User: The target is the bacterial divalent-cation tolerance protein CutA.

Target sequence: MDYAFILTTVSTEEEGHMIANELVKNKLAACVNIVPKVHSVYEWENAIQNETEVLLMIKTTKAREKDIYQTVQSLHSYDTPELITLPIDNGSDTYLHWLENSVRSTATE

Starting nanobody, numbered sequentially: EVKLVESGGGLVQPGGSLRLSCAASGFTFSSWTMGWYRQTPGKQRDLVADIKPLDTAFYGDSVKGRFTISRDNTKNTVYLQMNSLKPEDTAVYYCARVYRFHLHPRFYWGQGTQVTVSS

Here is the predicted structure of the unmutated complex.
Amino acid sequence: MDYAFILTTVSTEEEGHMIANELVKNKLAACVNIVPKVHSVYEWENAIQNETEVLLMIKTTKAREKDIYQTVQSLHSYDTPELITLPIDNGSDTYLHWLENSVRSTATE
Amino acid sequence: EVKLVESGGGLVQPGGSLRLSCAASGFTFSSWTMGWYRQTPGKQRDLVADIKPLDTAFYGDSVKGRFTISRDNTKNTVYLQMNSLKPEDTAVYYCARVYRFHLHPRFYWGQGTQVTVSS
């Protein structure tokens, strides 16, 4: 089982909650952490930008990655949203079992 | 060359309907967010509606429930169906190609079409 951690940033907490709820409701993510304030520093049109955004930390499996990217792209207010996958190298057995069970679409053992 | 051509504006009575069309060329239409904005003299252009490549639509609060944005990627055309029109909807309506990177929107604007709602 390949576990995955997907990062995206949104402009408001309201947008973050809407996307997080959709992902969990449809069993695409086990948990989404909403970090209400991050500072984003980047260059845009030859100037350094300093802006406040909201970070979503999406805990899921690699099998759900494509559907999560599609869902977030369709709901996100940005046209080129950050969508980055980090592999989860390891975790506690009980947590990873819970994670896997939370994103499974069919009943199992 | 990017080109956006609006049509469908005109004079209409309160409670009436109009359908705006925006024909696009010079870019891969199906890959872009498209929108309708409106402007009255002396004011900034306000969002009416925009629609993402995968058909998710966003509306300004004053038009929710009355206006519907749609797109036809085979015709490279974005539409705005305006129902239950009010005098307050009187404005120049602009088609836009929209790109939002973080909090920074970039626009390519059409020429605009006048909508006048009066008795």

Reply: Every structure and binding effect here is a computed prediction, not a measurement.

User: With the starting nanobody as the incumbent, what does F58R do in the first round?

Reply: Predicted affinity is essentially unchanged, so the incumbent stays. Phe58, in the binder's CDR2, only grazes target Leu75 and His76, and Arg58 just brushes target Ser77. Binder His104 also loses its hydrogen bond to target Glu51, at no evident cost.

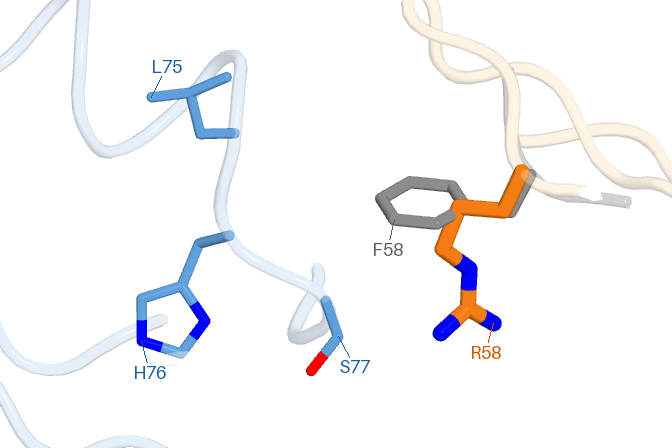
F58R beside target Leu75, His76 and Ser77, with the old side chain gray, the new one orange and target residues blue. These views use one predicted model apiece and draw its polar contacts as dashes; a bond that most other predictions lack is treated as absent in the text.

User: What about Y99W with F101K?

Reply: The pair is predicted to weaken binding greatly. In the incumbent's CDR3, Tyr99 lies against target Trp44, Asp79 and Thr80 and hydrogen-bonds to that threonine, while Phe101 rests on target Tyr42, Trp44 and Thr80. The variant cannot be placed reliably. Lysine's charge may suit this aromatic patch poorly, or tryptophan may be too bulky.

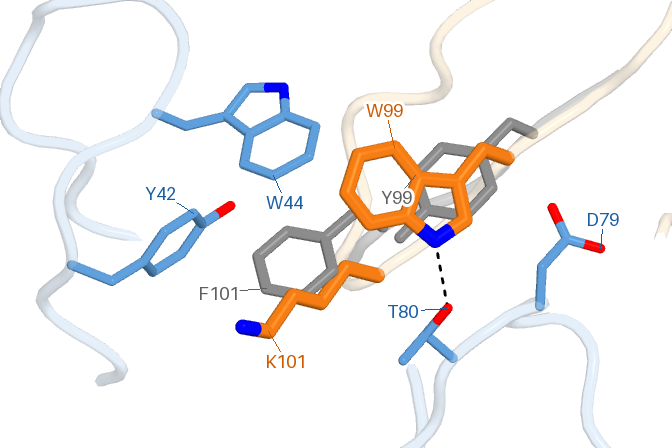
Y99W and F101K with target Tyr42, Trp44, Asp79 and Thr80.

User: How do T33Y and R106V fare together?

Reply: Predicted affinity decreases sharply. The binder's Thr33, in CDR1, hydrogen-bonds to target Asp79, and its Arg106 leans on target Trp44 while forming a salt bridge with Glu45. The new contacts are uncertain, but valine cannot keep that bridge, and tyrosine may crowd the space threonine fits.

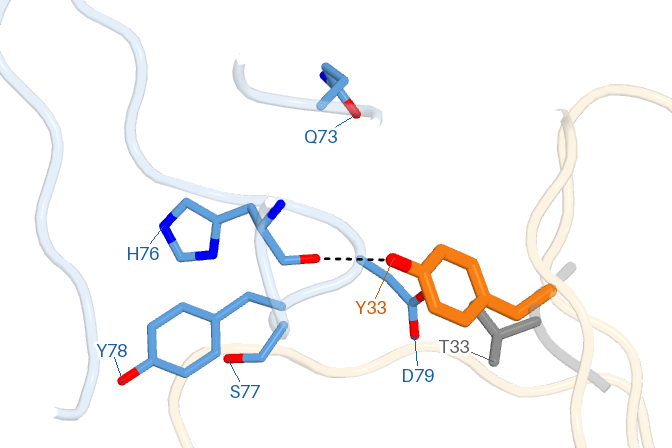
T33Y near target Gln73, His76, Ser77, Tyr78 and Asp79.

User: And K52I alone?

Reply: This mutation is predicted to impair binding severely. Binder Lys52 touches target His76 and hydrogen-bonds to the target backbone at Gln73, His76 and Tyr78. Isoleucine's side chain cannot donate such bonds, which probably explains why no dependable binding geometry emerges.

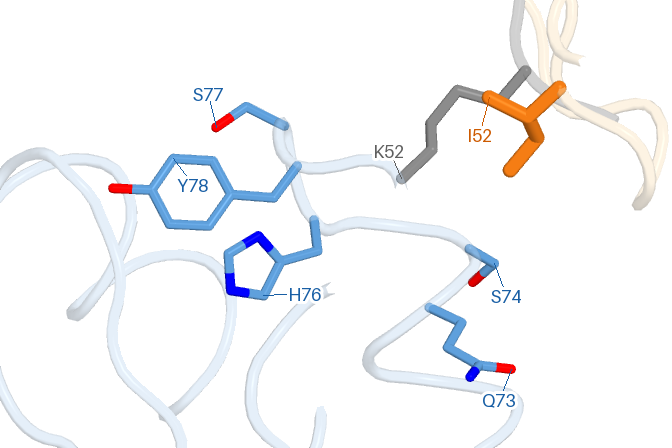
K52I with target Gln73, His76 and Tyr78 and their neighbors.

User: What happens with H102N and H104M?

Reply: They are predicted to diminish binding. Binder His102 sits against target Tyr42, Glu53 and Tyr78, hydrogen-bonding to the glutamate. Binder His104 hydrogen-bonds to target Tyr42, Gln49 and Glu51 and touches Trp44. Losing rings that combine packing with polar bonding may be the cost, but the variant's placement is uncertain and neither mutation can be singled out.

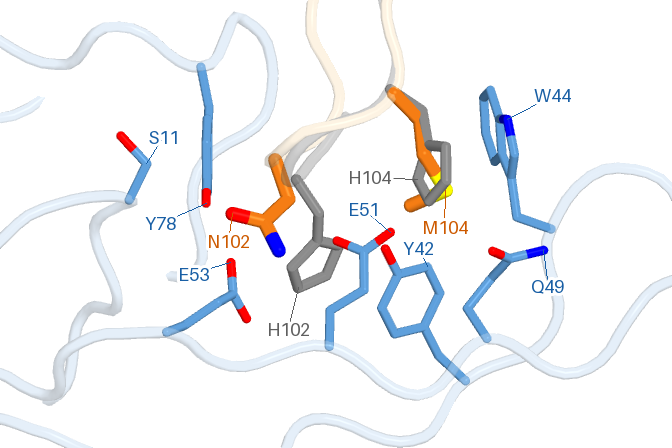
H102N and H104M laid onto the earlier design's pose, near target Tyr42, Trp44, Gln49, Glu51, Glu53 and Tyr78.

User: Suppose H102N comes with F101P instead?

Reply: Predicted affinity decreases steeply, and the modeled complex is unreliable. The binder gives up the Phe101 ring against target Tyr42, Trp44 and Thr80, along with the histidine that bonds to target Glu53. Proline also restricts the backbone and might distort CDR3.

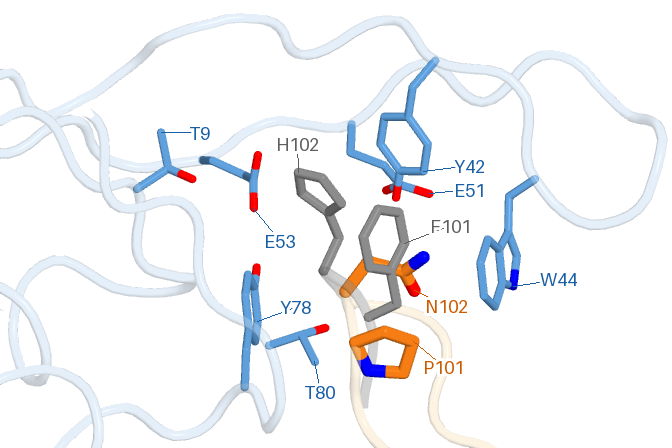
F101P and H102N among target Tyr42, Trp44, Glu53, Tyr78 and Thr80.

User: What do Y99G and F101N do?

Reply: Together they are predicted to diminish binding greatly. They strip away the binder's aromatic rings at these positions, which cover target Trp44 and Thr80. No trustworthy arrangement shows what takes their place, but glycine and asparagine presumably offer too little nonpolar surface.

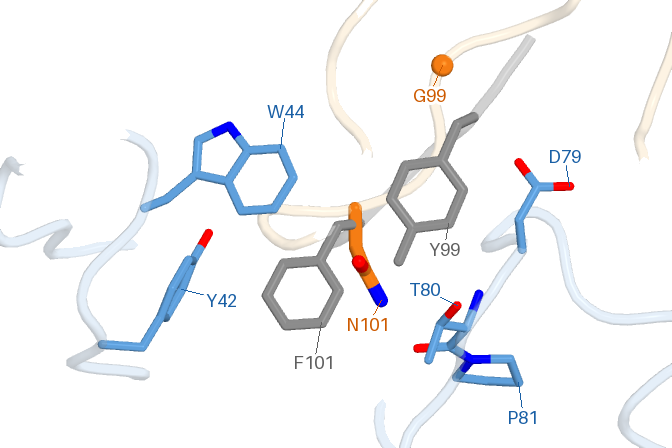
Y99G and F101N overlaid on the earlier design's pose, with target Tyr42, Trp44, Asp79, Thr80 and Pro81.

User: How does T56H compare?

Reply: It is predicted to improve binding, and this variant becomes the incumbent. Binder Thr56 touches target Ser74 and hydrogen-bonds to its backbone, whereas His56 rests against Met18 and Leu75, both in target helices. Nearby, binder Phe58 settles onto target His76, and binder Lys52 trades its bond to the target's Gln73 backbone for a salt bridge with Asp79. The gain may come from the ring's longer reach, these neighboring adjustments, or both.

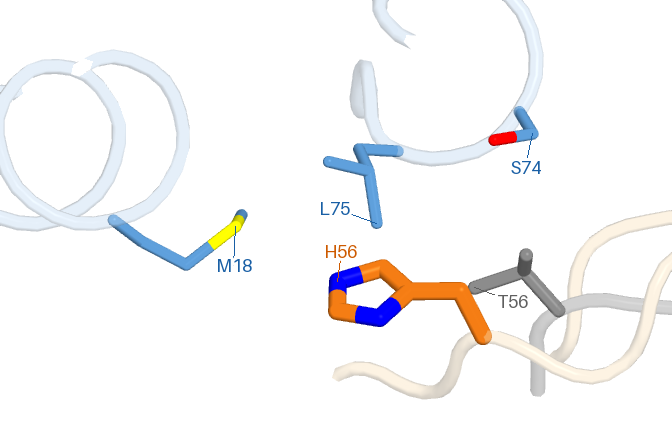
T56H with target Met18, Ser74 and Leu75.

User: On that background, what about K52V and Y99W?

Reply: A large decrease in predicted affinity follows, with no credible placement of the nanobody. Valine cannot reproduce binder Lys52's bonds to the target's His76 and Tyr78 backbone or its bridge to Asp79. That echoes K52I, though tryptophan may contribute by disrupting binder Tyr99's hydrogen bond to target Thr80.

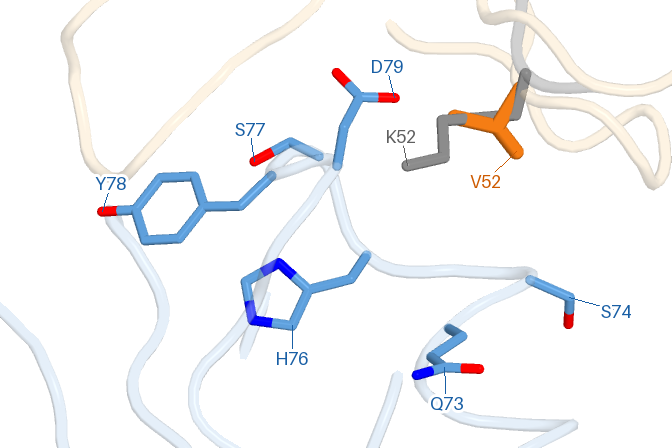
K52V near target Gln73, His76, Tyr78 and Asp79.

User: What does H104S do by itself?

Reply: Predicted affinity holds about level, and the incumbent keeps His104. Serine retains the hydrogen bond to target Tyr42 and contact with Trp44, but gives up histidine's bonds to target Gln49 and Glu51. In possible compensation, the backbone of binder Leu103 bonds to target Glu51, and binder Tyr99 regains a contact with target Trp44 that the incumbent lacks.

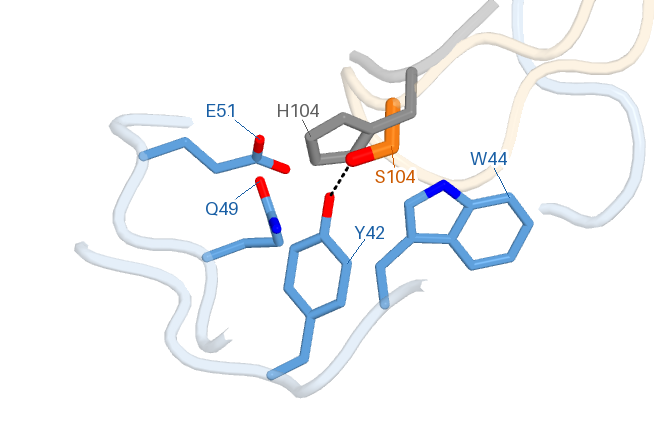
H104S with target Tyr42, Trp44, Gln49 and Glu51.

User: And Y99R with F101N?

Reply: This combination is predicted to impair binding heavily. The incumbent's Tyr99 lies on target Asp79 and Thr80, and its Phe101 on target Tyr42, Trp44 and Thr80. Arginine might seem a natural partner for the aspartate, but no reliable structure supports that pairing. Lost aromatic packing is again a plausible cause.

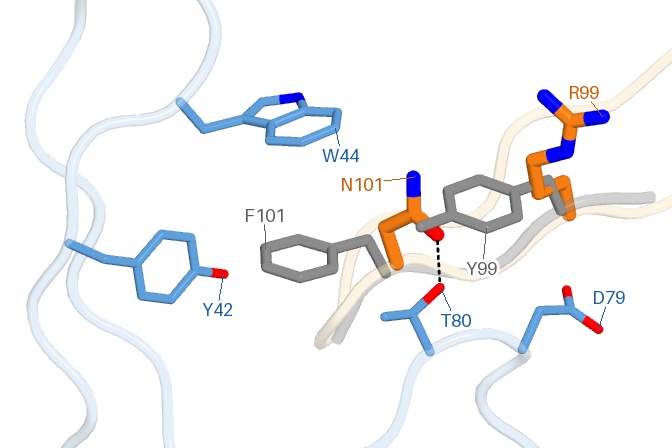
Y99R and F101N beside target Tyr42, Trp44, Asp79 and Thr80.

User: What if T33K accompanies H104S?

Reply: Predicted affinity decreases. Binder Lys33 replaces threonine's hydrogen bond to target Asp79 with a salt bridge and bonds to the target's Ser77 backbone, while binder Ser104 stays against target Tyr42 and Trp44. However, binder Lys52 loses its links to target Asp79 and Tyr78, though it regains Gln73, and binder His56 leaves target Met18. Since H104S alone is neutral, T33K is the likelier cause, perhaps because the lysines compete for the same target loop.

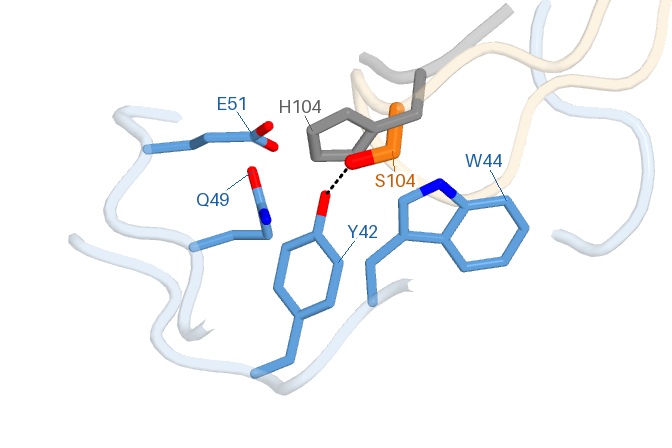
H104S in this variant, with target Tyr42, Trp44, Gln49 and Glu51.

User: How about T33G?

Reply: It is predicted to weaken binding. Glycine lacks the hydroxyl that bonds to target Asp79 and hardly reaches that residue. The binder also loses the Lys52 bridge to target Asp79, the His56 contact with target Met18 and the Phe58 contact with target His76, although the bond to target Gln73 returns. Threonine may therefore help seat the neighboring CDR2.

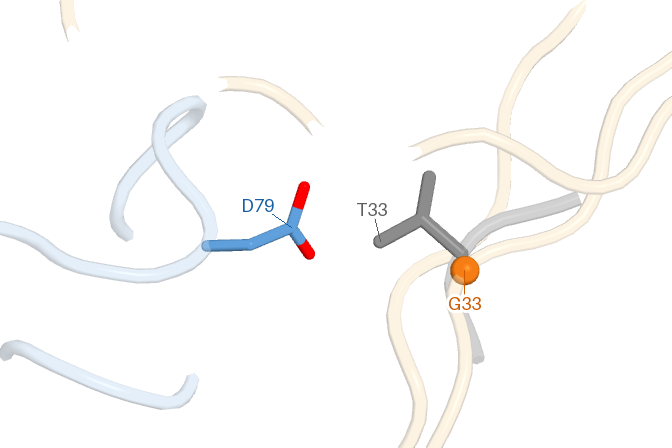
T33G beside target Asp79.

User: What comes of L54S with H104S?

Reply: Predicted affinity increases, and both mutations join T56H in the incumbent. Binder Leu54 simply touches target Ser74, whereas Ser54 also hydrogen-bonds to its backbone. Binder Ser104 keeps target Tyr42 and Trp44, with the same gains at binder Tyr99 and Leu103 as in its solo round. That round is neutral, so L54S probably makes the difference, its hydroxyl suiting the backbone near a helix end. The Lys52 bridge to target Asp79 and the His56 contact with target Met18 disappear, so neither seems essential.

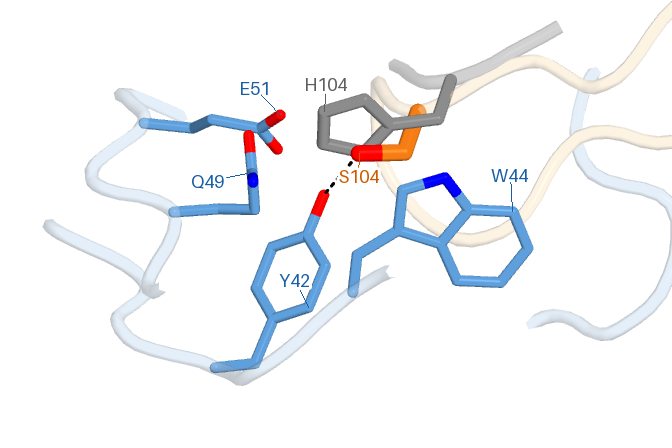
H104S in this variant, facing target Tyr42, Trp44, Gln49 and Glu51.

User: From there, what do F101L and S104V do?

Reply: They are predicted to weaken binding drastically, leaving the new contacts unresolved. Leucine is hydrophobic but lacks the flat ring that binder Phe101 sets against target Tyr42 and Trp44. Valine cannot keep binder Ser104's hydrogen bond to target Tyr42. Either loss could matter.

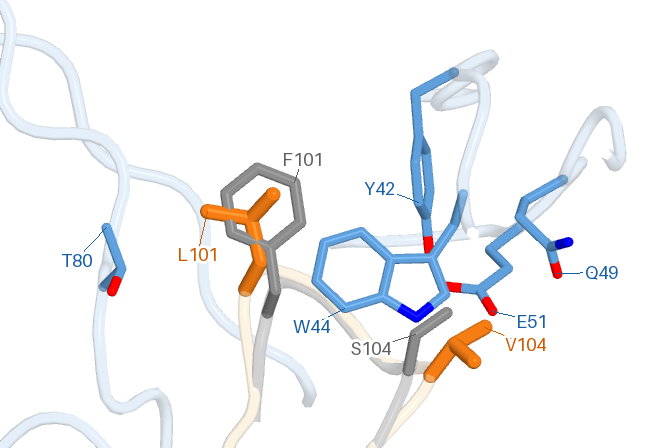
F101L and S104V with target Tyr42, Trp44, Gln49, Glu51 and Thr80.

User: And L103R with S104R?

Reply: The pair is predicted to boost binding and is carried forward. Binder Arg103 keeps leucine's contacts with target Ser11 and Glu51, including the bond from its own backbone, then adds contact with target Glu53 and hydrogen bonds to the target backbone at Ser11 and Thr52. Binder Arg104 gives up serine's bond to target Tyr42 but lies along Tyr42, Trp44, Gln49 and Glu51, hydrogen-bonding to Gln49 and forming a salt bridge with Glu51. Long, positive side chains plausibly suit these acidic strands, though the credit cannot be divided.

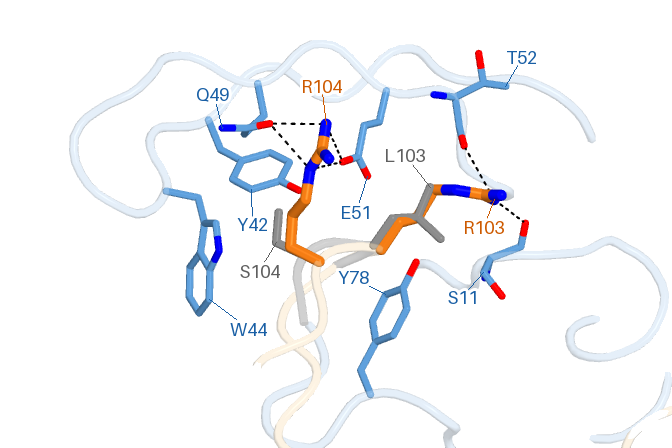
L103R and S104R among target Ser11, Tyr42, Trp44, Gln49, Glu51 and Thr52.

User: Which design ranks highest overall?

Reply: The one carrying L54S, T56H, L103R and H104R, which together are predicted to strengthen binding greatly over the start, with a confidently modeled interface.

Its sequence: EVKLVESGGGLVQPGGSLRLSCAASGFTFSSWTMGWYRQTPGKQRDLVADIKPSDHAFYGDSVKGRFTISRDNTKNTVYLQMNSLKPEDTAVYYCARVYRFHRRPRFYWGQGTQVTVSS

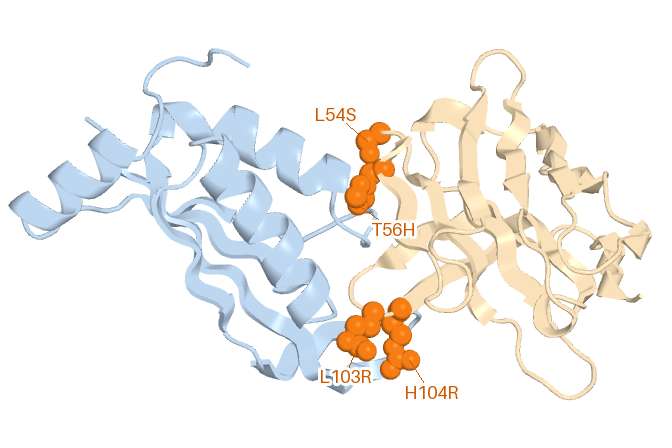
The whole final complex, with the target pale blue, the binder pale orange and side chains that differ from the start as orange spheres.

User: What does this target want from a binder?

Reply: The predictions favor an aromatic center in CDR3, with Tyr99 and Phe101 covering the target patch of Tyr42, Trp44 and Thr80, and binder His102 bonding to target Glu53. Around it, they favor arginines at binder positions 103, 104 and 106, facing target Glu53, Glu51 and Glu45. These preferences rest on paired mutations, and position 104 also accepts histidine or serine.

Along the target stretch from Gln73 to Asp79, they favor well-placed hydrogen-bond donors: binder Lys52 and Ser54 for the target backbone, and binder Thr33 and the Arg100 backbone for target Asp79. Binder His56 adds packing against target Leu75, while binder position 58 tolerates arginine in the starting design.

The changes to avoid, by these predictions, are branched hydrophobic residues at binder position 52, glycine or much larger side chains at 33, and substitutions in the aromatic center, where every variant tried has lower predicted affinity.